Interviewer: The target is an acylphosphatase-like domain-containing protein from unclassified Bacteroidota.

Target sequence: MSMKKLPSPASFTNTRDHVRINLSGAFSPNVNILFEVYRKAIDLQLRGSVKKQAENQTQILIEGNSGDIESFMKWITILTEKQEKSIKVEKPEVWINYQDFRIINSIK

Starting minibinder: SEEEIEKEINKYYNAFDEVLERRSKEIEKRIKAEGGEEEEEEEEIEYYVDMREPFKEMQKRIDLLLQ

A model of the two together, with the target as the first chain:
Amino acid sequence: MSMKKLPSPASFTNTRDHVRINLSGAFSPNVNILFEVYRKAIDLQLRGSVKKQAENQTQILIEGNSGDIESFMKWITILTEKQEKSIKVEKPEVWINYQDFRIINSIK
Amino acid sequence: SEEEIEKEINKYYNAFDEVLERRSKEIEKRIKAEGGEEEEEEEEIEYYVDMREPFKEMQKRIDLLLQ
């Protein structure tokens, strides 16, 4: 009789987290930053938003599993290093509790 | 050629941005009509733009191109 392997306990990657990411600078023409951010967030099942705030300024809000957020952060850091653009990362005090990942625009 | 493939992918990326702009303008026109011009608001009004359908279509076309 062999012993069955016990299931692993829930990992810390199931902990909820949220971050705000500010990207500065123009990306090269063969990189569509809004499309690629949208694609990556959906692929990682993250909630949040992406918004172009000004010329060459992009704000990203992501909420979800901390492991998936870590994956997103690794990806965006590599992307910005290859494009030699600046990135600022913040931890907002307020959770918005997005239901999905959306593209945000505004009227001024 | 690789140059031709890159240019074709950029067409799909540009089409995504064009749909985003068109849908944004439609939403903004509706918001302005509901608010009226007599009420000048200096506060930012945020709205989301549903891009799920065009994203799926553009991603599918790019994937087929890269096969």

Designer: All structures and binding effects here are computed rather than measured.

Interviewer: The first mutant combines F16Q and M51L. The binder's Phe16, in helix 1, rests on target Phe35 and Ile103, and its loop residue Met51 also meets Ile103. How does predicted affinity change?

Designer: It falls sharply, with no reliable bound arrangement. Polar glutamine probably suits that hydrophobic patch poorly, though M51L may contribute. The starting sequence remains the working design.

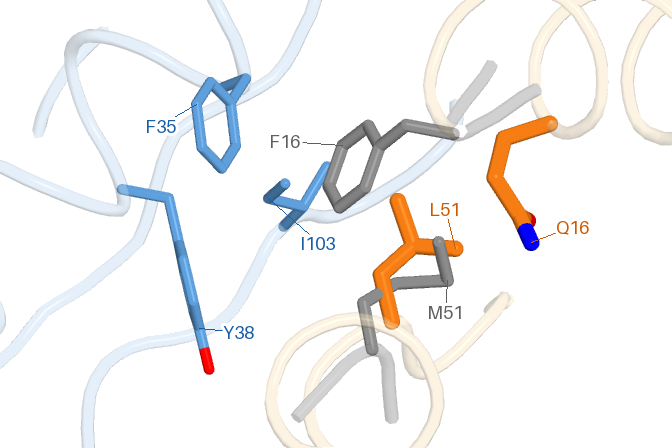
F16Q and M51L near target Phe35, Tyr38 and Ile103, with old side chains gray, new ones orange and target residues blue. Here and below, any dashes link polar atoms that lie close in one sampled model; the text goes by what most predictions agree on, which may be fewer bonds.

Interviewer: Take F16I with S24T, where helix 1's Ser24 hydrogen-bonds to target Asn105. Is predicted affinity enhanced?

Designer: No, greatly diminished. Thr24 keeps the bond, but Ile16 leaves target Phe35 and Ile103 and only grazes Asn32. Hydrophobicity alone seems insufficient without the ring's reach.

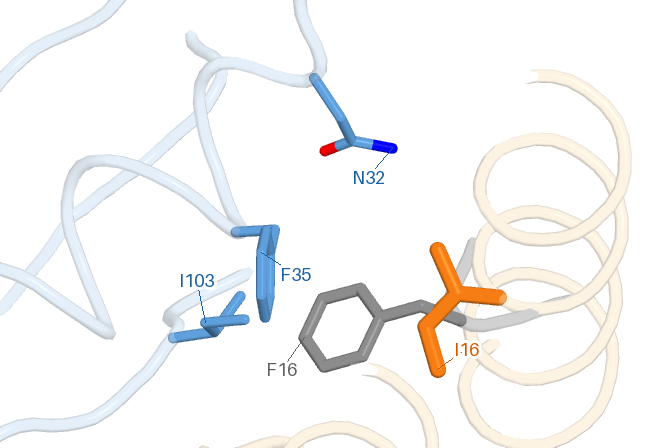
F16I with target Asn32, Phe35 and Ile103.

Interviewer: Helix 1's Leu20 touches target Ile103, and Ile45, in the binder's strand, pairs backbones with target Ile107. What do L20A and I45E do to modelled binding?

Designer: They weaken it greatly. Glu45 keeps the pairing, but Ala20 has no lasting contact. Lost hydrophobic bulk at either position could be responsible.

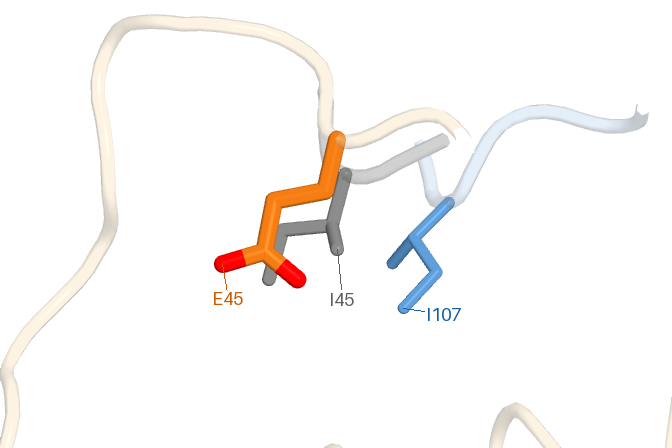
I45E beside target Ile107.

Interviewer: The strand's Glu46 forms a salt bridge with target Lys51 and touches Ile104, while loop residue Val49 pairs backbones with target Ile103. Is E46D with V49I predicted to bind less or more avidly?

Designer: About equally, so neither is kept. Those contacts survive, Asp46 adds a hydrogen bond to target Ser106, and Ile49 reaches Asn105. Preserving charge and hydrophobic character probably explains the tolerance.

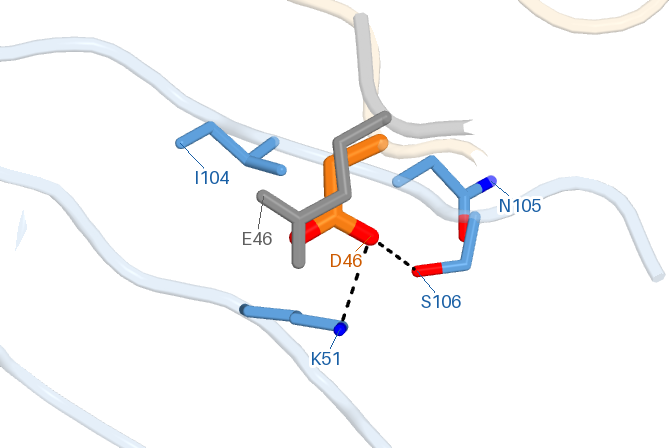
E46D with target Lys51, Ile104, Asn105 and Ser106.

Interviewer: The strand's Tyr48 lies against target Arg102, and Val49 bonds to Ile103. What would you expect from Y48E with V49K?

Designer: Probably much weaker binding, as no dependable complex emerges. Lysine may be unwelcome beside hydrophobic Ile103, but this mutant cannot separate the two substitutions.

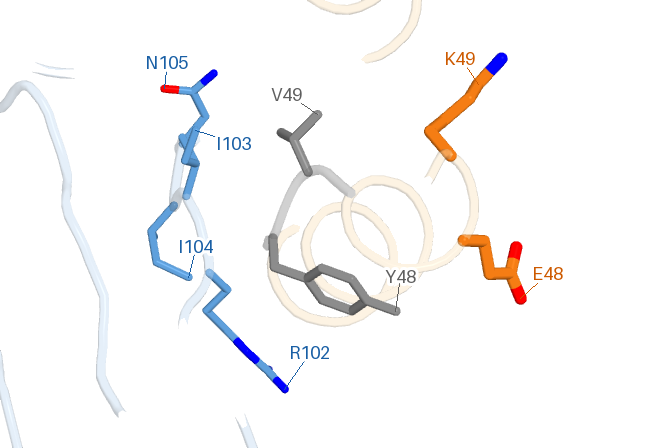
Y48E and V49K laid onto the earlier design's pose, with target Arg102, Ile103, Ile104 and Asn105.

Interviewer: In helix 2, Phe55 contacts target Phe35, Tyr38, Arg39 and Ile42, while Met58 brushes Phe35. Describe predicted affinity after F55W and M58V.

Designer: It falls. Trp55 keeps all those partners and Val58 settles against Phe35, but binder Met51 loses Ile103 and Glu44 loses its salt bridge to target Lys51. The larger ring may shift the fit.

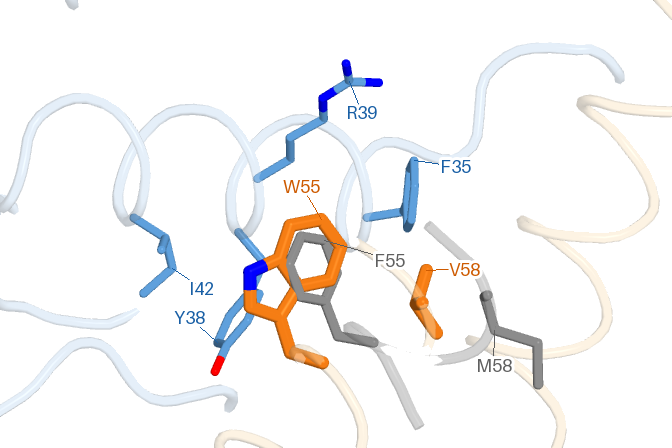
F55W and M58V with target Phe35, Tyr38, Arg39 and Ile42.

Interviewer: Helix 1's Asp17 hydrogen-bonds to target Asn32, and Ile45 pairs with Ile107. Does D17Y with I45K improve predicted affinity?

Designer: No, it declines. Tyr17 merely leans on Asn32, Lys45 keeps the pairing and adds packing on Ile107, and binder Gln59 leaves target Arg39. The missing hydrogen bonds may matter, as may a charge at 45.

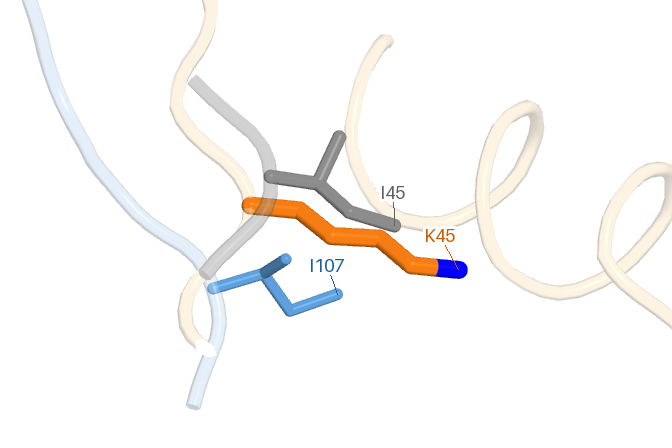
I45K beside target Ile107.

Interviewer: Helix 1's Lys32 touches target Ile107. The strand's Tyr47 pairs backbones with target Asn105 and covers Asn105 and Ser106. What do K32L and Y47N do to computed binding?

Designer: They weaken it severely. Leu32 makes no consistent contact, and Asn47 retains only the backbone bond. Ile45's pairing and Glu46's salt bridge also go, suggesting the tyrosine helps seat the strand, though K32L could share responsibility.

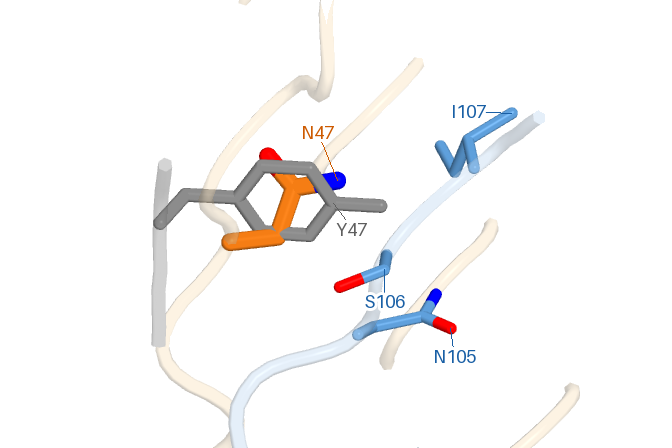
Y47N with target Asn105, Ser106 and Ile107.

Interviewer: Helix 2's Arg52 skims target Tyr38, which Phe55 also contacts. Is R52E with F55L predicted to bind less or more avidly?

Designer: Less avidly. Leu55 keeps the ring's partners, and residue 52 gains a backbone hydrogen bond to Tyr38. The contacts don't explain the decline.

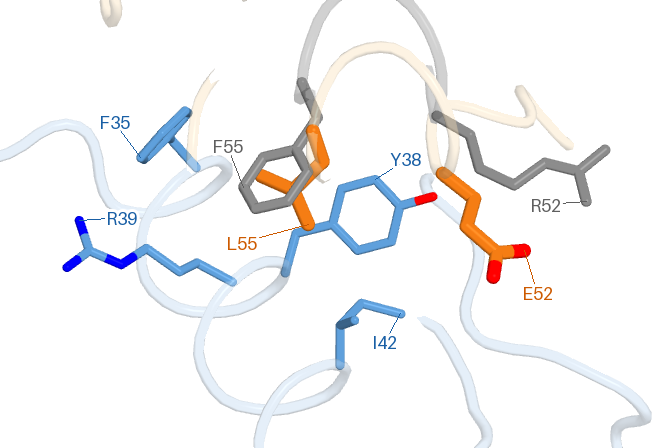
R52E and F55L with target Phe35, Tyr38, Arg39 and Ile42.

Interviewer: What would you expect from I45V with Y48E, at the strand positions meeting target Ile107 and Arg102?

Designer: Probably stronger binding, and this becomes the working design. Val45, a good strand former, keeps the pairing. Glu48 forms a salt bridge with Arg102, which may outweigh sitting near the target's negative Asp100. Neither substitution is isolated, but the earlier loss with Y48E now points toward V49K.

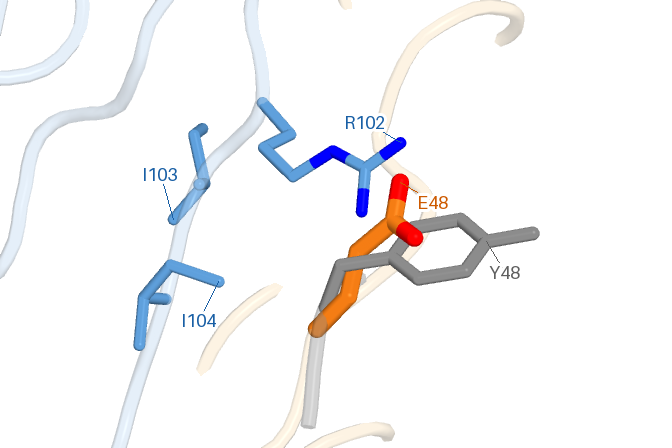
Y48E with target Arg102, Ile103 and Ile104.

Interviewer: Binder Phe55 and Met58 now both rest on the target's helix around Phe35. How does predicted affinity respond to F55M with M58R?

Designer: It drops steeply. Neither new residue holds a contact, and helix 1 finds new partners, with Ile9 on target Arg39 and Tyr12 on Phe35. Losing a ring and adding a charge at this hydrophobic surface probably displaces the binder.

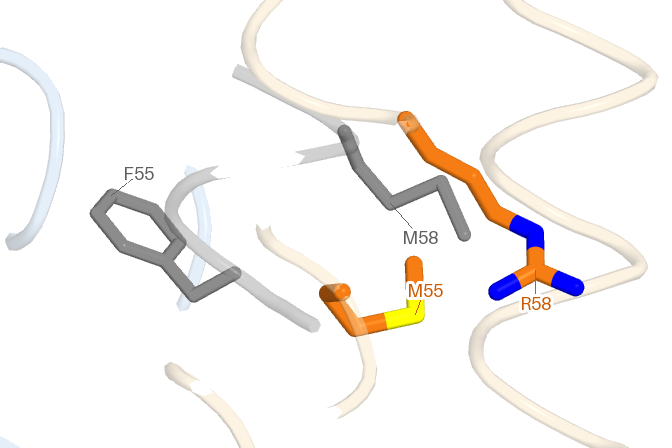
F55M and M58R, with the old binder laid onto the new pose and no target residue close enough to draw.

Interviewer: In helix 1, Glu6 hydrogen-bonds to target Asn30, and Leu20 now only grazes target Leu34, Ile103 and Asn105. Does E6Q with L20F enhance predicted affinity?

Designer: Yes, and both join the working design. Phe20 packs against all three, plausibly filling space that leucine leaves open. Gln6 rests on Asn30 and bonds to its backbone, while binder Tyr13 gains target Asn30 and Val31. Either substitution could contribute.

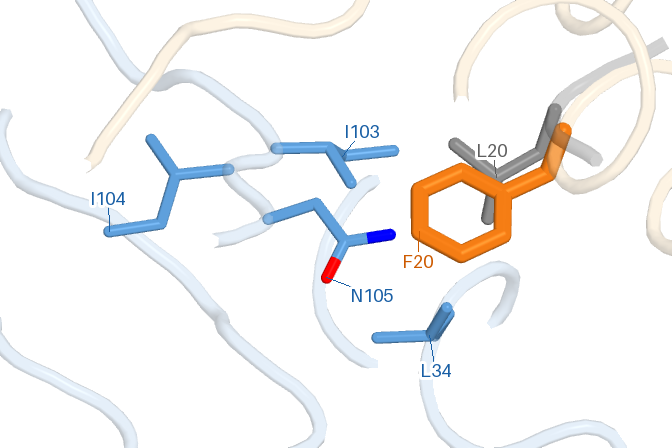
L20F with target Leu34, Ile103, Ile104 and Asn105.

Interviewer: In helix 2, Met58 now brushes target Phe35 and Gln59 lies against it. What do M58A and Q59A do to modelled binding?

Designer: Nothing notable, and they are left out. Ala58 contacts Phe35, Ala59 skims Phe35 and Arg39, and binder Asp63 gains a salt bridge with Arg39. Both long side chains seem dispensable, perhaps because that bridge compensates.

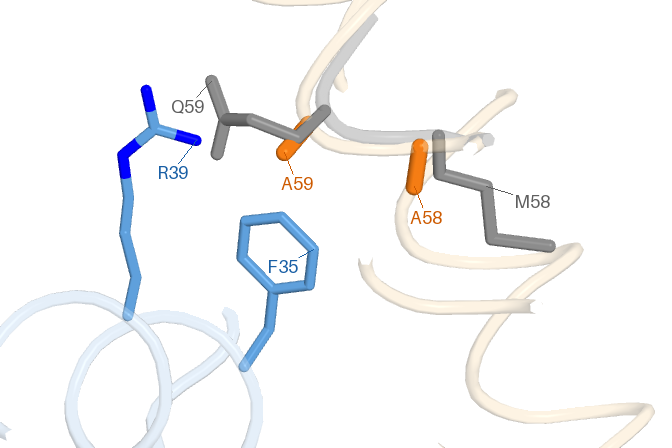
M58A and Q59A with target Phe35 and Arg39.

Interviewer: In the binder's acidic loop, Glu38 has no regular partner and Glu43 just reaches target Ile107 and Lys108. Is E38L with E43V predicted to bind less or more avidly?

Designer: About equally, so the working design stands. Neither replacement engages the target, so these positions probably contribute little.

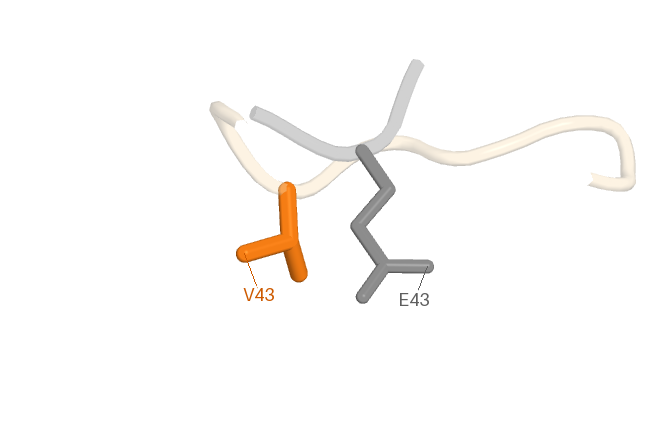
E43V, with no target residue close enough to draw.

Interviewer: Binder Phe16 sits on target Phe35 and Ile103, and Glu46 bridges to Lys51. What would you expect from F16R with E46N?

Designer: Probably far weaker binding, with no credible docked structure. This puts a charge in a hydrophobic patch and removes the acid facing Lys51, and either could hurt.

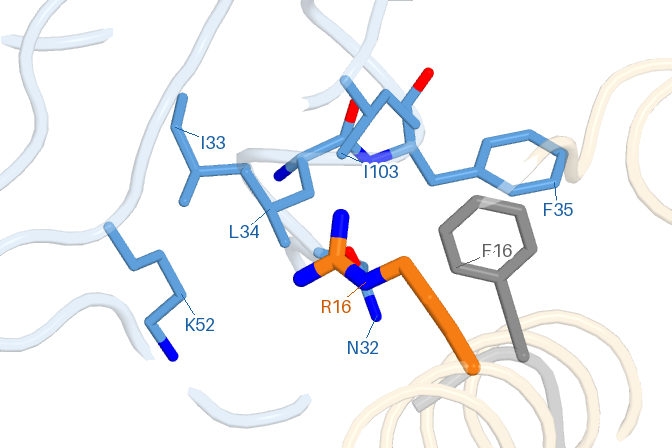
F16R laid onto the earlier design's pose, with target residues including Leu34, Phe35 and Ile103.

Interviewer: Loop residue Glu42 has no stable target contact, and Gln59 touches target Phe35. Describe predicted affinity after E42G with Q59A.

Designer: It holds steady, and neither is adopted. Gly42 grazes target Lys108, Ala59 grazes Phe35, and binder Asp63 again bridges to Arg39, possibly offsetting the lost packing.

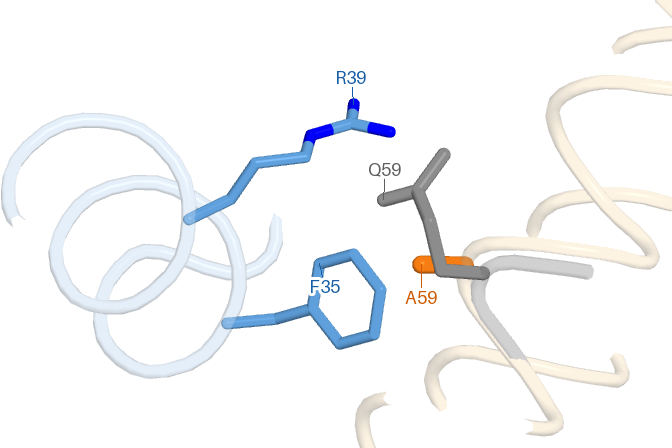
Q59A with target Phe35 and Arg39.

Interviewer: Helix 1's Tyr13 spans target Asn30, Val31, Asn32 and Phe35, hydrogen-bonding to Glu36 and, through backbone, to Asn32. Phe55 meets target Phe35, Tyr38 and Arg39. Does Y13V with F55M enhance predicted affinity?

Designer: No, it is diminished. Met55 keeps its partners, but Val13 only packs on Asn32 and Phe35, and binder Gln6 and Asn10 both lose Asn30. Tyrosine's reach and hydroxyl probably help secure this end, though F55M may also cost something.

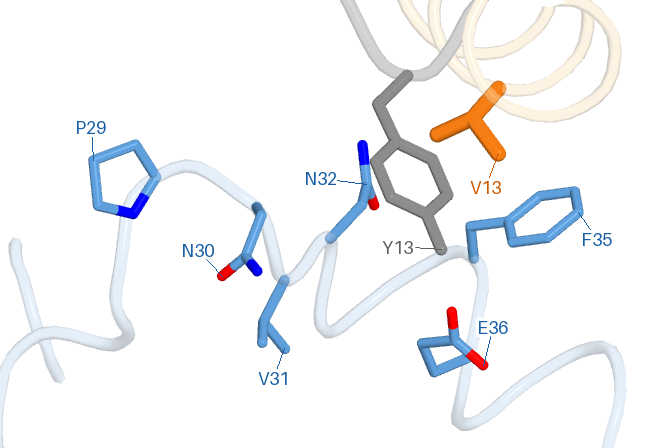
Y13V with target Pro29, Asn30, Val31, Asn32, Phe35 and Glu36.

Interviewer: Which design comes out best overall?

Designer: The one carrying E6Q, L20F, I45V and Y48E, with a confidently modelled interface and far stronger predicted binding than the start.

Final sequence: SEEEIQKEINKYYNAFDEVFERRSKEIEKRIKAEGGEEEEEEEEVEYEVDMREPFKEMQKRIDLLLQ

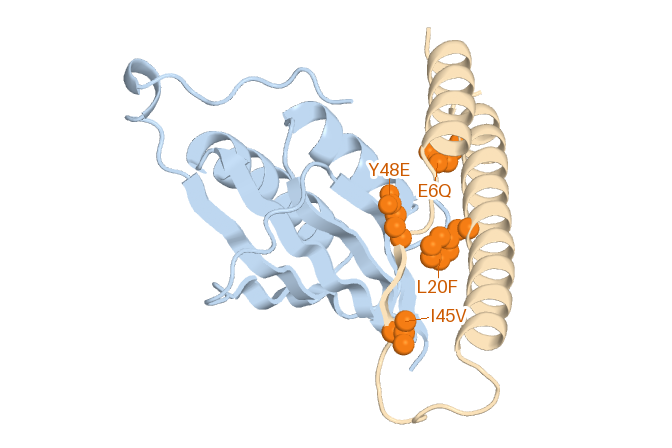
The final complex, with the target pale blue, the binder pale orange and side chains differing from the start as orange spheres.

Interviewer: What does this target want from a binder?

Designer: The predictions favor aromatic side chains over the surface around target Leu34, Phe35, Tyr38 and Ile103, supplied by binder Phe16, Phe20 and Phe55. Binder Tyr13 adds packing and a hydrogen bond to target Glu36, while polar Gln6, Asn10 and Asp17 meet target Asn30 and Asn32.

They also favor backbone pairing with target Ile107, Asn105 and Ile103, through a branched hydrophobic residue at binder 45, tyrosine at 47, and valine or isoleucine at 49. Acidic residues at 44 and 46 suit target Lys51, and one at 48 suits Arg102. Binder positions 38, 42 and 43 look tolerant, and 58 and 59 accept alanine.

Because the substitutions come in pairs, the cautions are inferences. The predictions argue against replacing the rings at 13, 16, 47 and 55, shrinking 20, trading away Asp17, and placing charges at 16, 45, 49 or 58.